# Shaping a nanobody against ribonuclease VapC

A glutamate sits near the end of one helix of ribonuclease VapC, a negative charge right beside a patch of leucines. The nanobody in this design run had to accommodate both kinds of chemistry.

The target sequence: MILVDTSIWIDHLRRGDRQLATLLEAGEVVCHPFVIGELACGRLARRRVILELLHALPRTGQAEHDEILMFIEERRLDGGGIGLIDAHILWAAVTQSHELWTRDARLRRIASRLGVAFGKG

The starting nanobody: QVQLQESGGGLVQPGGSLRLSCAASGFTLSSYSMSWVRQAPGEGREWVSTINRTRGSTYYADSVKGRFTIARDNVKNTLYLLMDSLKSDDTAVYYCARVDWLQFSYDYWGQGTQVTVSS

Structure prediction before any mutation:
């Protein structure tokens, strides 16, 4: 499945993204709970319908705290310019076999190193 | 000319079963993602279930998972919600709605059908 990060969602909700819409129609998109949480903290036009439709998507699993600390160490994620939520997203992509779609260059570079970066498009 | 018309609601005892129908006209049902959404009196809307187009992947709210089944009949151009093990908390008006993933919204709604779960 394609795990879509917060930056891609924000662009889609503002002006539409045809590639994301195509993946949504095909049932290929999965959401991390923390990405939904980040979107919920923002200012959402049409907040009610947006949160309803995010609920209509499959969700990833979520790492336990000690599990994510071990993942950061094992995969050498420290010092790469990413935050804790990014590490959780990477954990879900790696352990649950998803491809991560992000516009953040640092996160995309790490996703590529871990073999989970979404496509070339 | 797009229309959605729900039917099959009614009064049912707790633990009972019910099948809702949503007849679609003016478009091919299997070409769109479709949702069931419910609203209890004095409450906001609650998403219940979605079926994606063509391949028919199905998704459910946690409150109904394992009890409700969304399905479609492409010959009759009709969406269904099969509800089992009904609880009083399932009492609501049930709507079917067509999903527009590009606009990230519902672009067409039915008028709703009342489901009442009461002893």
């Amino acid at each position: 499945m394609i795990l879509v990060d917060t930056s891609i969602w924000i662009d889609h909700l503002r002006r539409g993204d045809r590639q994301l819409a195509t993946l949504l129609e095909a049932g290929e998109v999965v959401c991390h709970p923390f990405v939904i949480g980040e979107l919920a903290c923002g200012r959402l036009a049409r907040r009610r319908v947006i949160l309803e439709l995010l609920h209509a998507l499959p969700r990833t699993g979520q790492a336990e705290h000690d599990e994510i600390l071990m993942f950061i160490e094992e995969r050498r994620l420290d010092g790469g310019g990413i935050g804790l939520i990014d590490a959780h997203i990477l954990w879900a992509a790696v352990t649950q076999s998803h491809e991560l779609w992000t516009r953040d260059a640092r996160l995309r570079r790490i996703a590529s190193r871990l073999g989970v970066a979404f496509g070339k498009g | 000319q797009v229309q959605l018309q729900e039917s099959g609601g009614g009064l049912v005892q707790p633990g009972g079963s019910l099948r809702l129908s949503c007849a679609a006209s003016g478009f091919t049902l299997s070409s769109y993602s479709m949702s069931w959404v419910r609203q209890a009196p004095g409450e906001g809307r609650e998403w219940v279930s979605t079926i994606n187009r063509t391949r028919g992947s199905t998704y459910y709210a946690d409150s109904v998972k394992g009890r409700f089944t969304i399905a479609r009949d492409n010959v009759k151009n009709t969406l269904y919600l099969l509800m089992d093990s009904l609880k009083s908390d399932d009492t609501a008006v049930y709507y079917c709605a067509r999903v527009d993933w590009l606009q990230f919204s519902y672009d067409y709604w039915g008028q709703g059908t009342q489901v009442t779960v009461s002893s």

All structures and binding effects here are model predictions, and experiments might show something different. Numbering is sequential along each chain, with no antibody scheme applied.

At the start, the glutamate, E25, formed a salt bridge with R53 in the binder's CDR2 loop, while CDR3 covered the target's L13, L24 and L53. Each step changed the binder, starting from the running best.

## CDR2 and the hydrophobic patch under CDR3

Step 1 made N52Y, replacing an asparagine that only grazed target L24, E25 and G27. It came out ahead in the prediction and became the running best. The tyrosine lay against L24 and G27 and hydrogen-bonded to the target's A56 backbone, probably filling space that asparagine left empty.

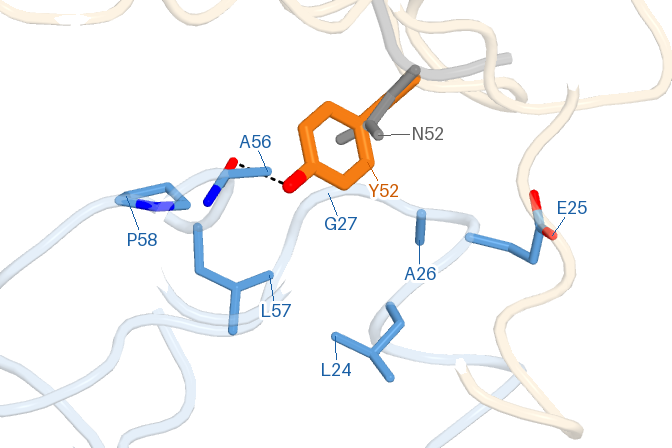
N52Y near target L24, G27 and A56, with the old side chain gray, the new one orange and target residues blue. These views use one predicted model apiece and draw its polar contacts as dashes; the text goes by what most predictions agree on, which may be fewer bonds.

Step 2, Y52R/Y106R, replaced that tyrosine and another resting on target V49 and L53. The calculation strongly disfavored it. Binder R106 gained a salt bridge to target E52, but R52 kept only the G27 contact. The new charge pair apparently could not make up for the lost rings.

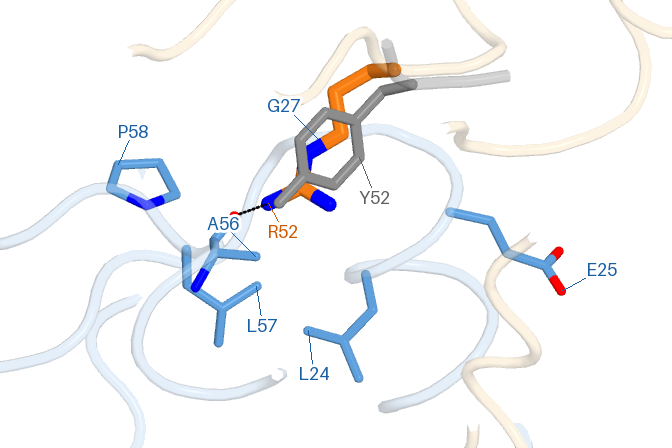
Y52R beside target L24, G27 and A56.

In step 3, F104P removed a ring nestled among target W9, H12, L13, L24, I50, L53 and L54. The design ranked lower. Proline kept the backbone hydrogen bond to target R46 but no longer reached W9, L24 or L54, suggesting an underfilled pocket.

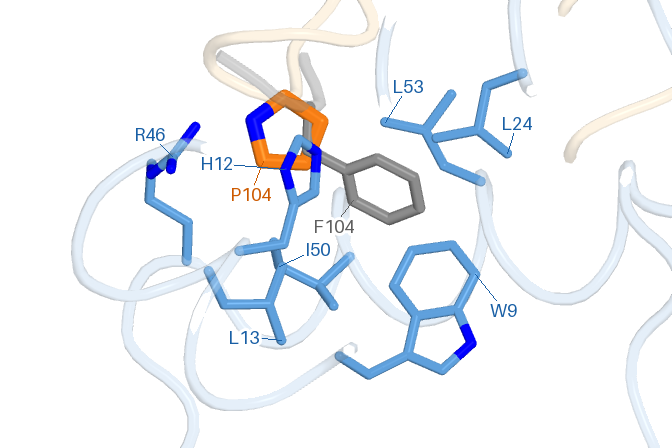
F104P among target W9, H12, L13 and L53.

Step 4 tried Y59R/L102V/F104V. Besides that pocket, the old residues touched target P58 (from Y59) and G16, R18 and A21 (from L102). The result was a predicted loss. Both valines reached less of the target, and the arginine, despite new hydrogen bonds to the target backbone, sat near the target's own positive R59. Any of these could have contributed.

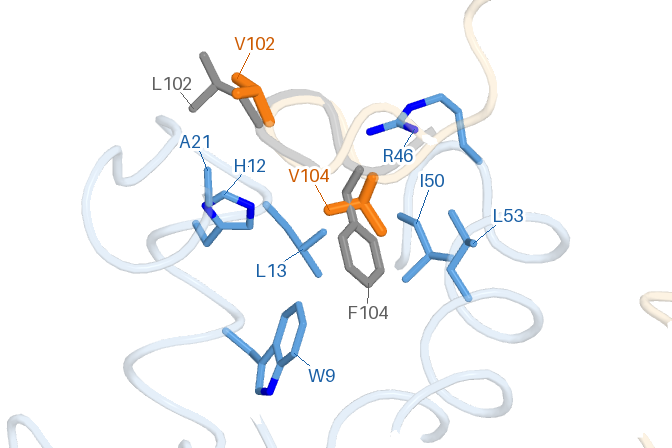
F104V and L102V near target W9, L13, A21 and L53.

Step 5, Y52F/R55K/V99T, altered the tyrosine bonded to target A56, an arginine without a steady partner and a valine at the fringe of target E25 and L53. The prediction hardly moved. F52 lay against target L24, G27 and L57, while K55 and T99 made only glancing contact, hinting that the ring mattered more than its hydroxyl. These changes were not kept.

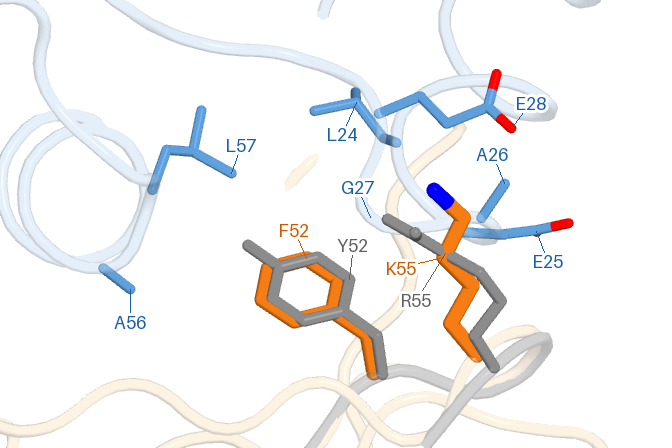
Y52F and R55K near target L24, G27, E28 and L57.

## Around the target's L24 and E25

Step 6 combined T54V/W101Y/F104M. T54 had contacted target E25 and A26, W101 had spanned A21, L24, E25, L53 and L57, and F104 had occupied the W9 pocket. The calculation favored the trio, which was carried forward. V54 added packing against E25, Y101 covered just L24 and E25, and M104 still reached W9, H12, L13 and L53. Contacts shrank overall, so they do not readily explain the gain, and no single change can take the credit.

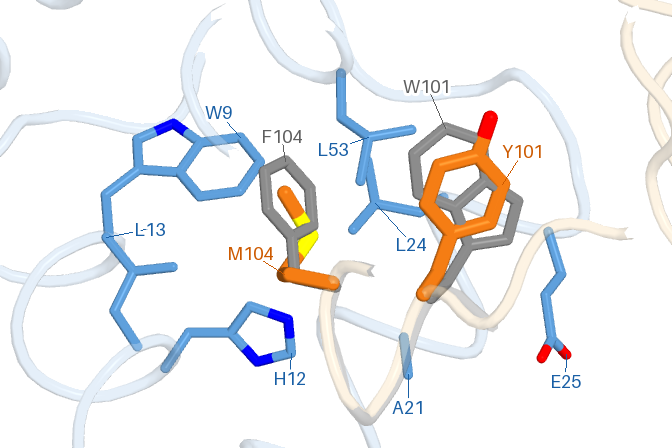
F104M and W101Y among target W9, H12, L24 and E25.

Step 7, Y101R, exchanged the ring over target L24 and E25 for a charged chain. It fell far behind in the prediction. Arginine kept those neighbors and added A21, though binder V54 lost its packing on E25. Possibly a flat ring suited this surface better.

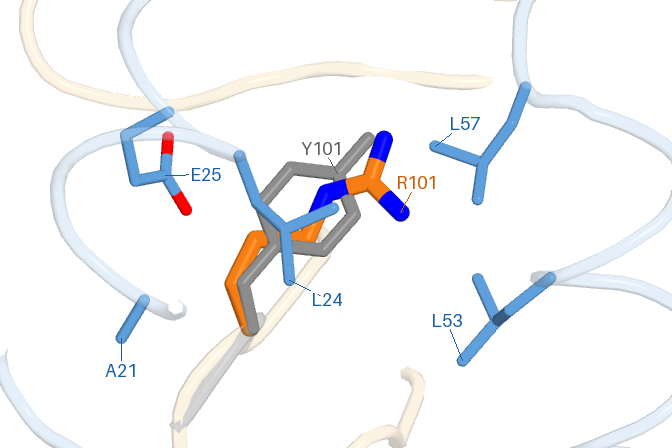
Y101R beside target A21, L24 and E25.

Step 8 made V54Q/Y101N/Q103W, at residues whose backbones bonded to target E25, H12 and R46, respectively. A large predicted loss followed. All those bonds disappeared, and W103 settled on target L24, L53, A56 and L57, suggesting that the binder had shifted its seat.

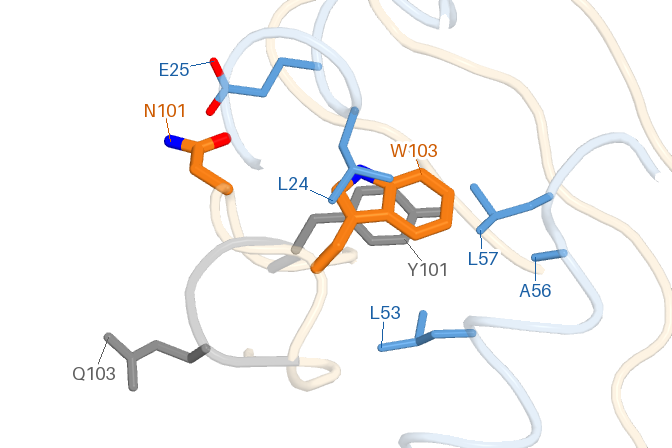
Q103W and Y101N near target L24, E25 and L53, with the old binder laid onto the new pose.

In step 9, Y52I/Y106F replaced the tyrosine at target G27 and A56 and the one on V49 and L53. This design ranked far lower. I52 kept only G27, F106 touched target E52 and L53, and binder R53 lost its backbone bond to E25. CDR2 may have lost support.

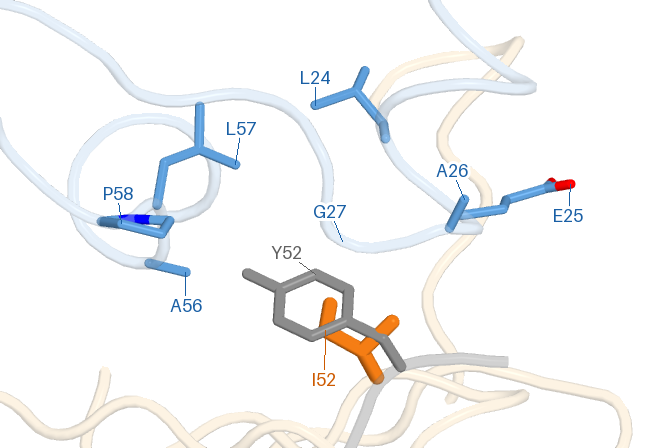
Y52I near target E25, G27 and A56.

Step 10, Y52L/Y101W, changed the same CDR2 tyrosine along with the one over target L24 and E25. It gave a much poorer predicted binder. Tryptophan regained target L53 and L57, but leucine made no bond to A56, and the backbone link between binder R53 and target E25 broke again. Broader CDR3 contact seemingly did not compensate.

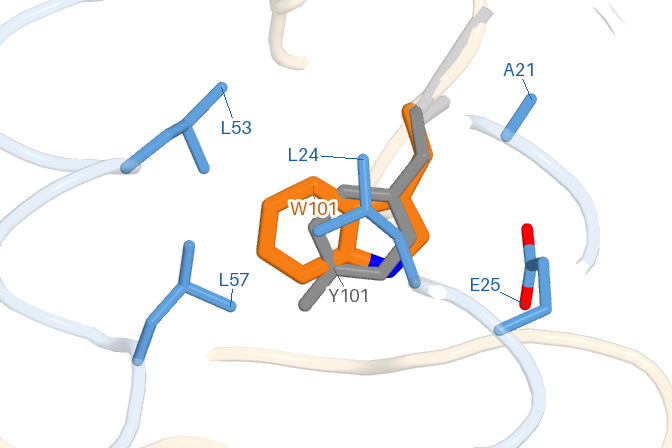
Y101W against target L24, E25, L53 and L57.

Step 11 introduced R53Y/Y101V, where the arginine had held target E25 by both salt bridge and backbone, and the tyrosine had covered L24 and E25. The pair was heavily disfavored by the calculation. Y53 merely leaned on E25, while V101 touched A21, L24 and E25. Losing the charge pair, the ring or both could account for it.

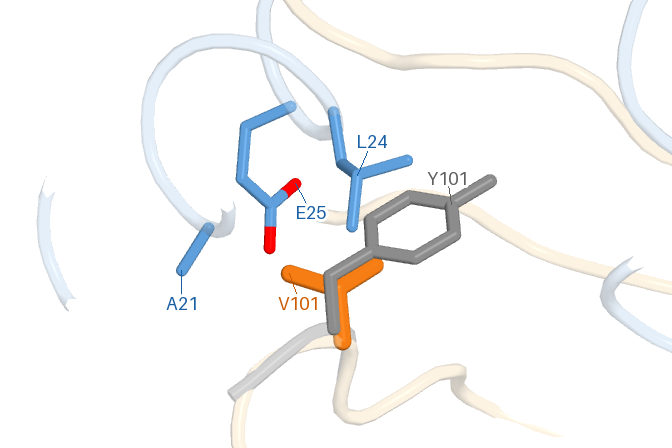
Y101V beside target A21, L24 and E25.

## From the P58 edge back to G27

Step 12, Y59F, took the hydroxyl off a ring resting on target P58. It ranked about level, leaving the running best unchanged. Phenylalanine touched target A56, L57 and P58, so the hydroxyl appeared dispensable.

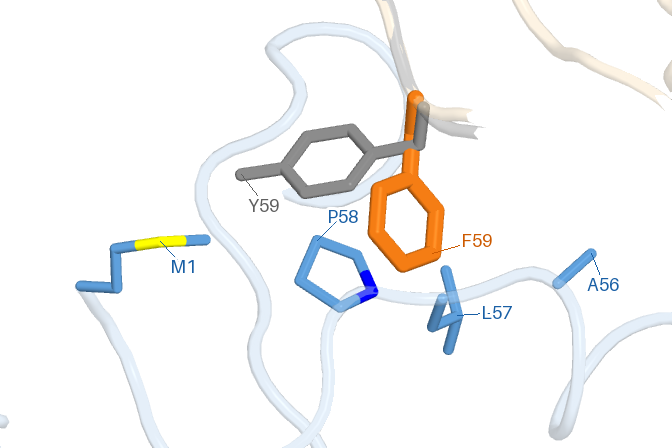
Y59F beside target A56, L57 and P58.

Step 13 returned to the tyrosine on target L24 and E25 with Y101M. The predicted loss was large. Methionine kept these contacts and the backbone bond to target H12, and added A21. The contacts alone do not explain the drop, but, as with arginine, ring shape may have been what was missing.

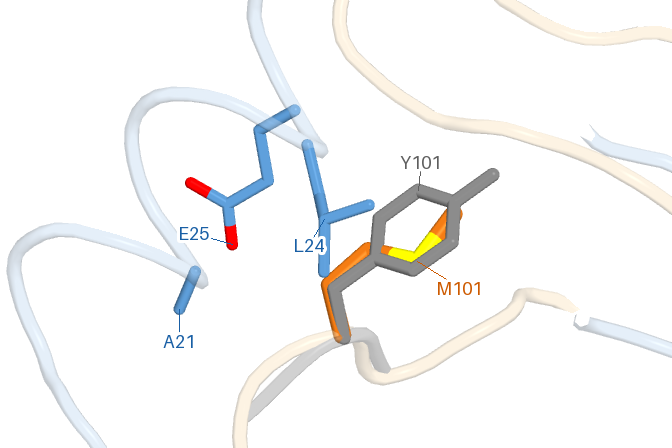
Y101M near target A21, L24 and E25.

With Y52K, step 14 replaced the ring that touched target G27 and bonded to A56. The design came out far behind in the prediction. Lysine bonded to the target's L24 backbone instead, and binder R53 lost its backbone bond to E25, which may reflect a displaced loop.

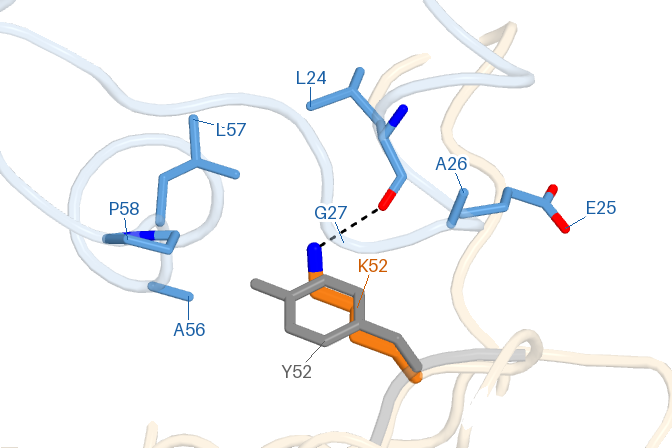
Y52K among target L24, E25, G27 and A56.

Step 15, Y52N/V54T/Y101W, restored starting residues at positions contacting target L24 through G27, plus A56 and H12. It ranked much lower than the running best. W101 again reached target L53 and L57 and T54 bonded to the A26 backbone, but N52 found no lasting partner and the salt bridge to E25 was lost. A looser CDR2 is a plausible cause.

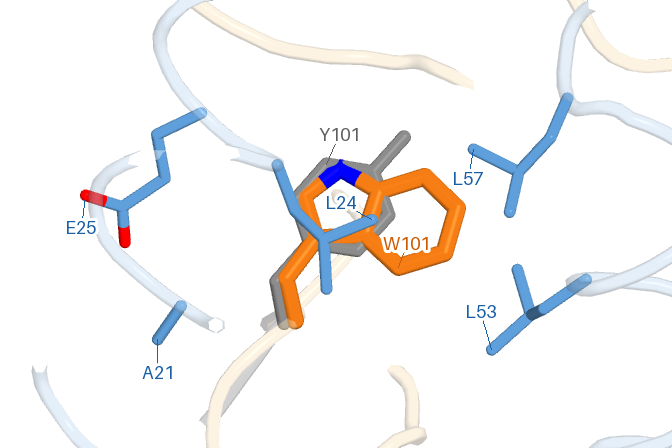
Y101W near target A21, L24, L53 and L57.

Step 16 made Y52I alone, again replacing the ring at target G27 and A56. The calculation disfavored it by a wide margin. Isoleucine only skimmed the surface, and binder R53 and V54 both lost their backbone bonds to target E25. The ring had probably helped position its neighbors.

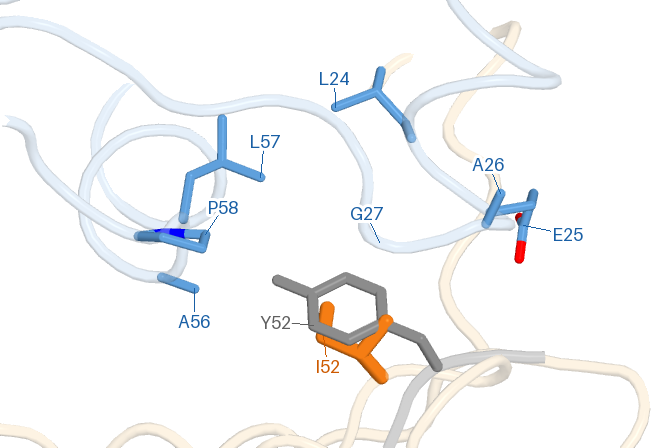
Y52I beside target L24, E25, A26 and G27.

## The margins of the two loops

Step 17, S57T/S105T, changed serines that lightly brushed the target, the first at A26 and G27, the second at R46, V49 and L53. It brought a predicted gain and was kept. Both threonines stayed peripheral, so their contacts offer no clear reason, although branched side chains might have steadied the loops.

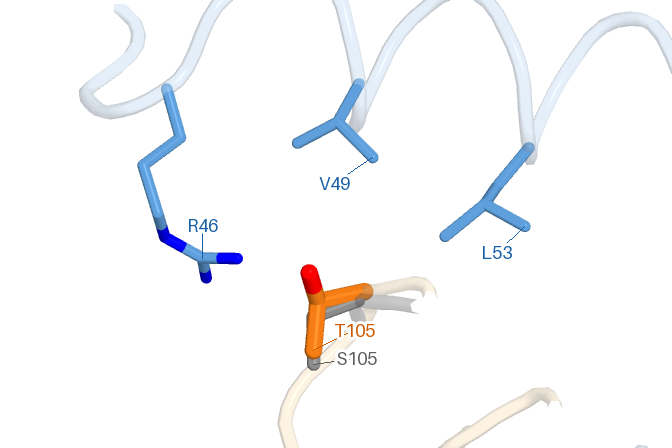
S105T near target R46, V49 and L53.

## The interface as a whole

The best design overall carried N52Y/T54V/S57T/W101Y/F104M/S105T. It ranked far above the start, with a confidently predicted interface.

Its sequence: QVQLQESGGGLVQPGGSLRLSCAASGFTLSSYSMSWVRQAPGEGREWVSTIYRVRGTTYYADSVKGRFTIARDNVKNTLYLLMDSLKSDDTAVYYCARVDYLQMTYDYWGQGTQVTVSS

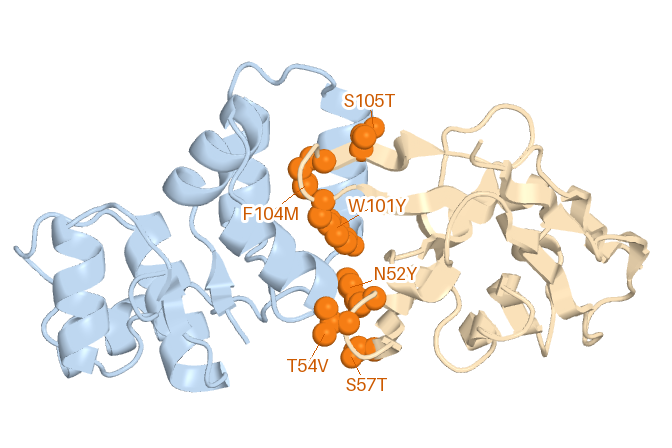
The final complex, with the target pale blue, the binder pale orange and side chains that differ from the start as orange spheres.

The predictions favored a binder that held the target's E25 from several sides, with a salt bridge from R53 and backbone hydrogen bonds from R53 and V54. They also favored an aromatic ring at binder position 52, against target G27. Its hydroxyl seemed optional, since a design with phenylalanine ranked level and the final model lacked the bond to target A56.

In CDR3, the calculation preferred tyrosine at 101 over target L24 and E25, and a hydrophobic side chain at 104 long enough to reach target W9, such as methionine or phenylalanine. Binder L102 and Y106 completed the patch, though neither was changed alone, and either tyrosine or phenylalanine served at 59. By these predictions, the things to avoid are aliphatic or charged replacements for the rings at 52 and 101, short side chains at 104, and changes that pull CDR2 away from E25.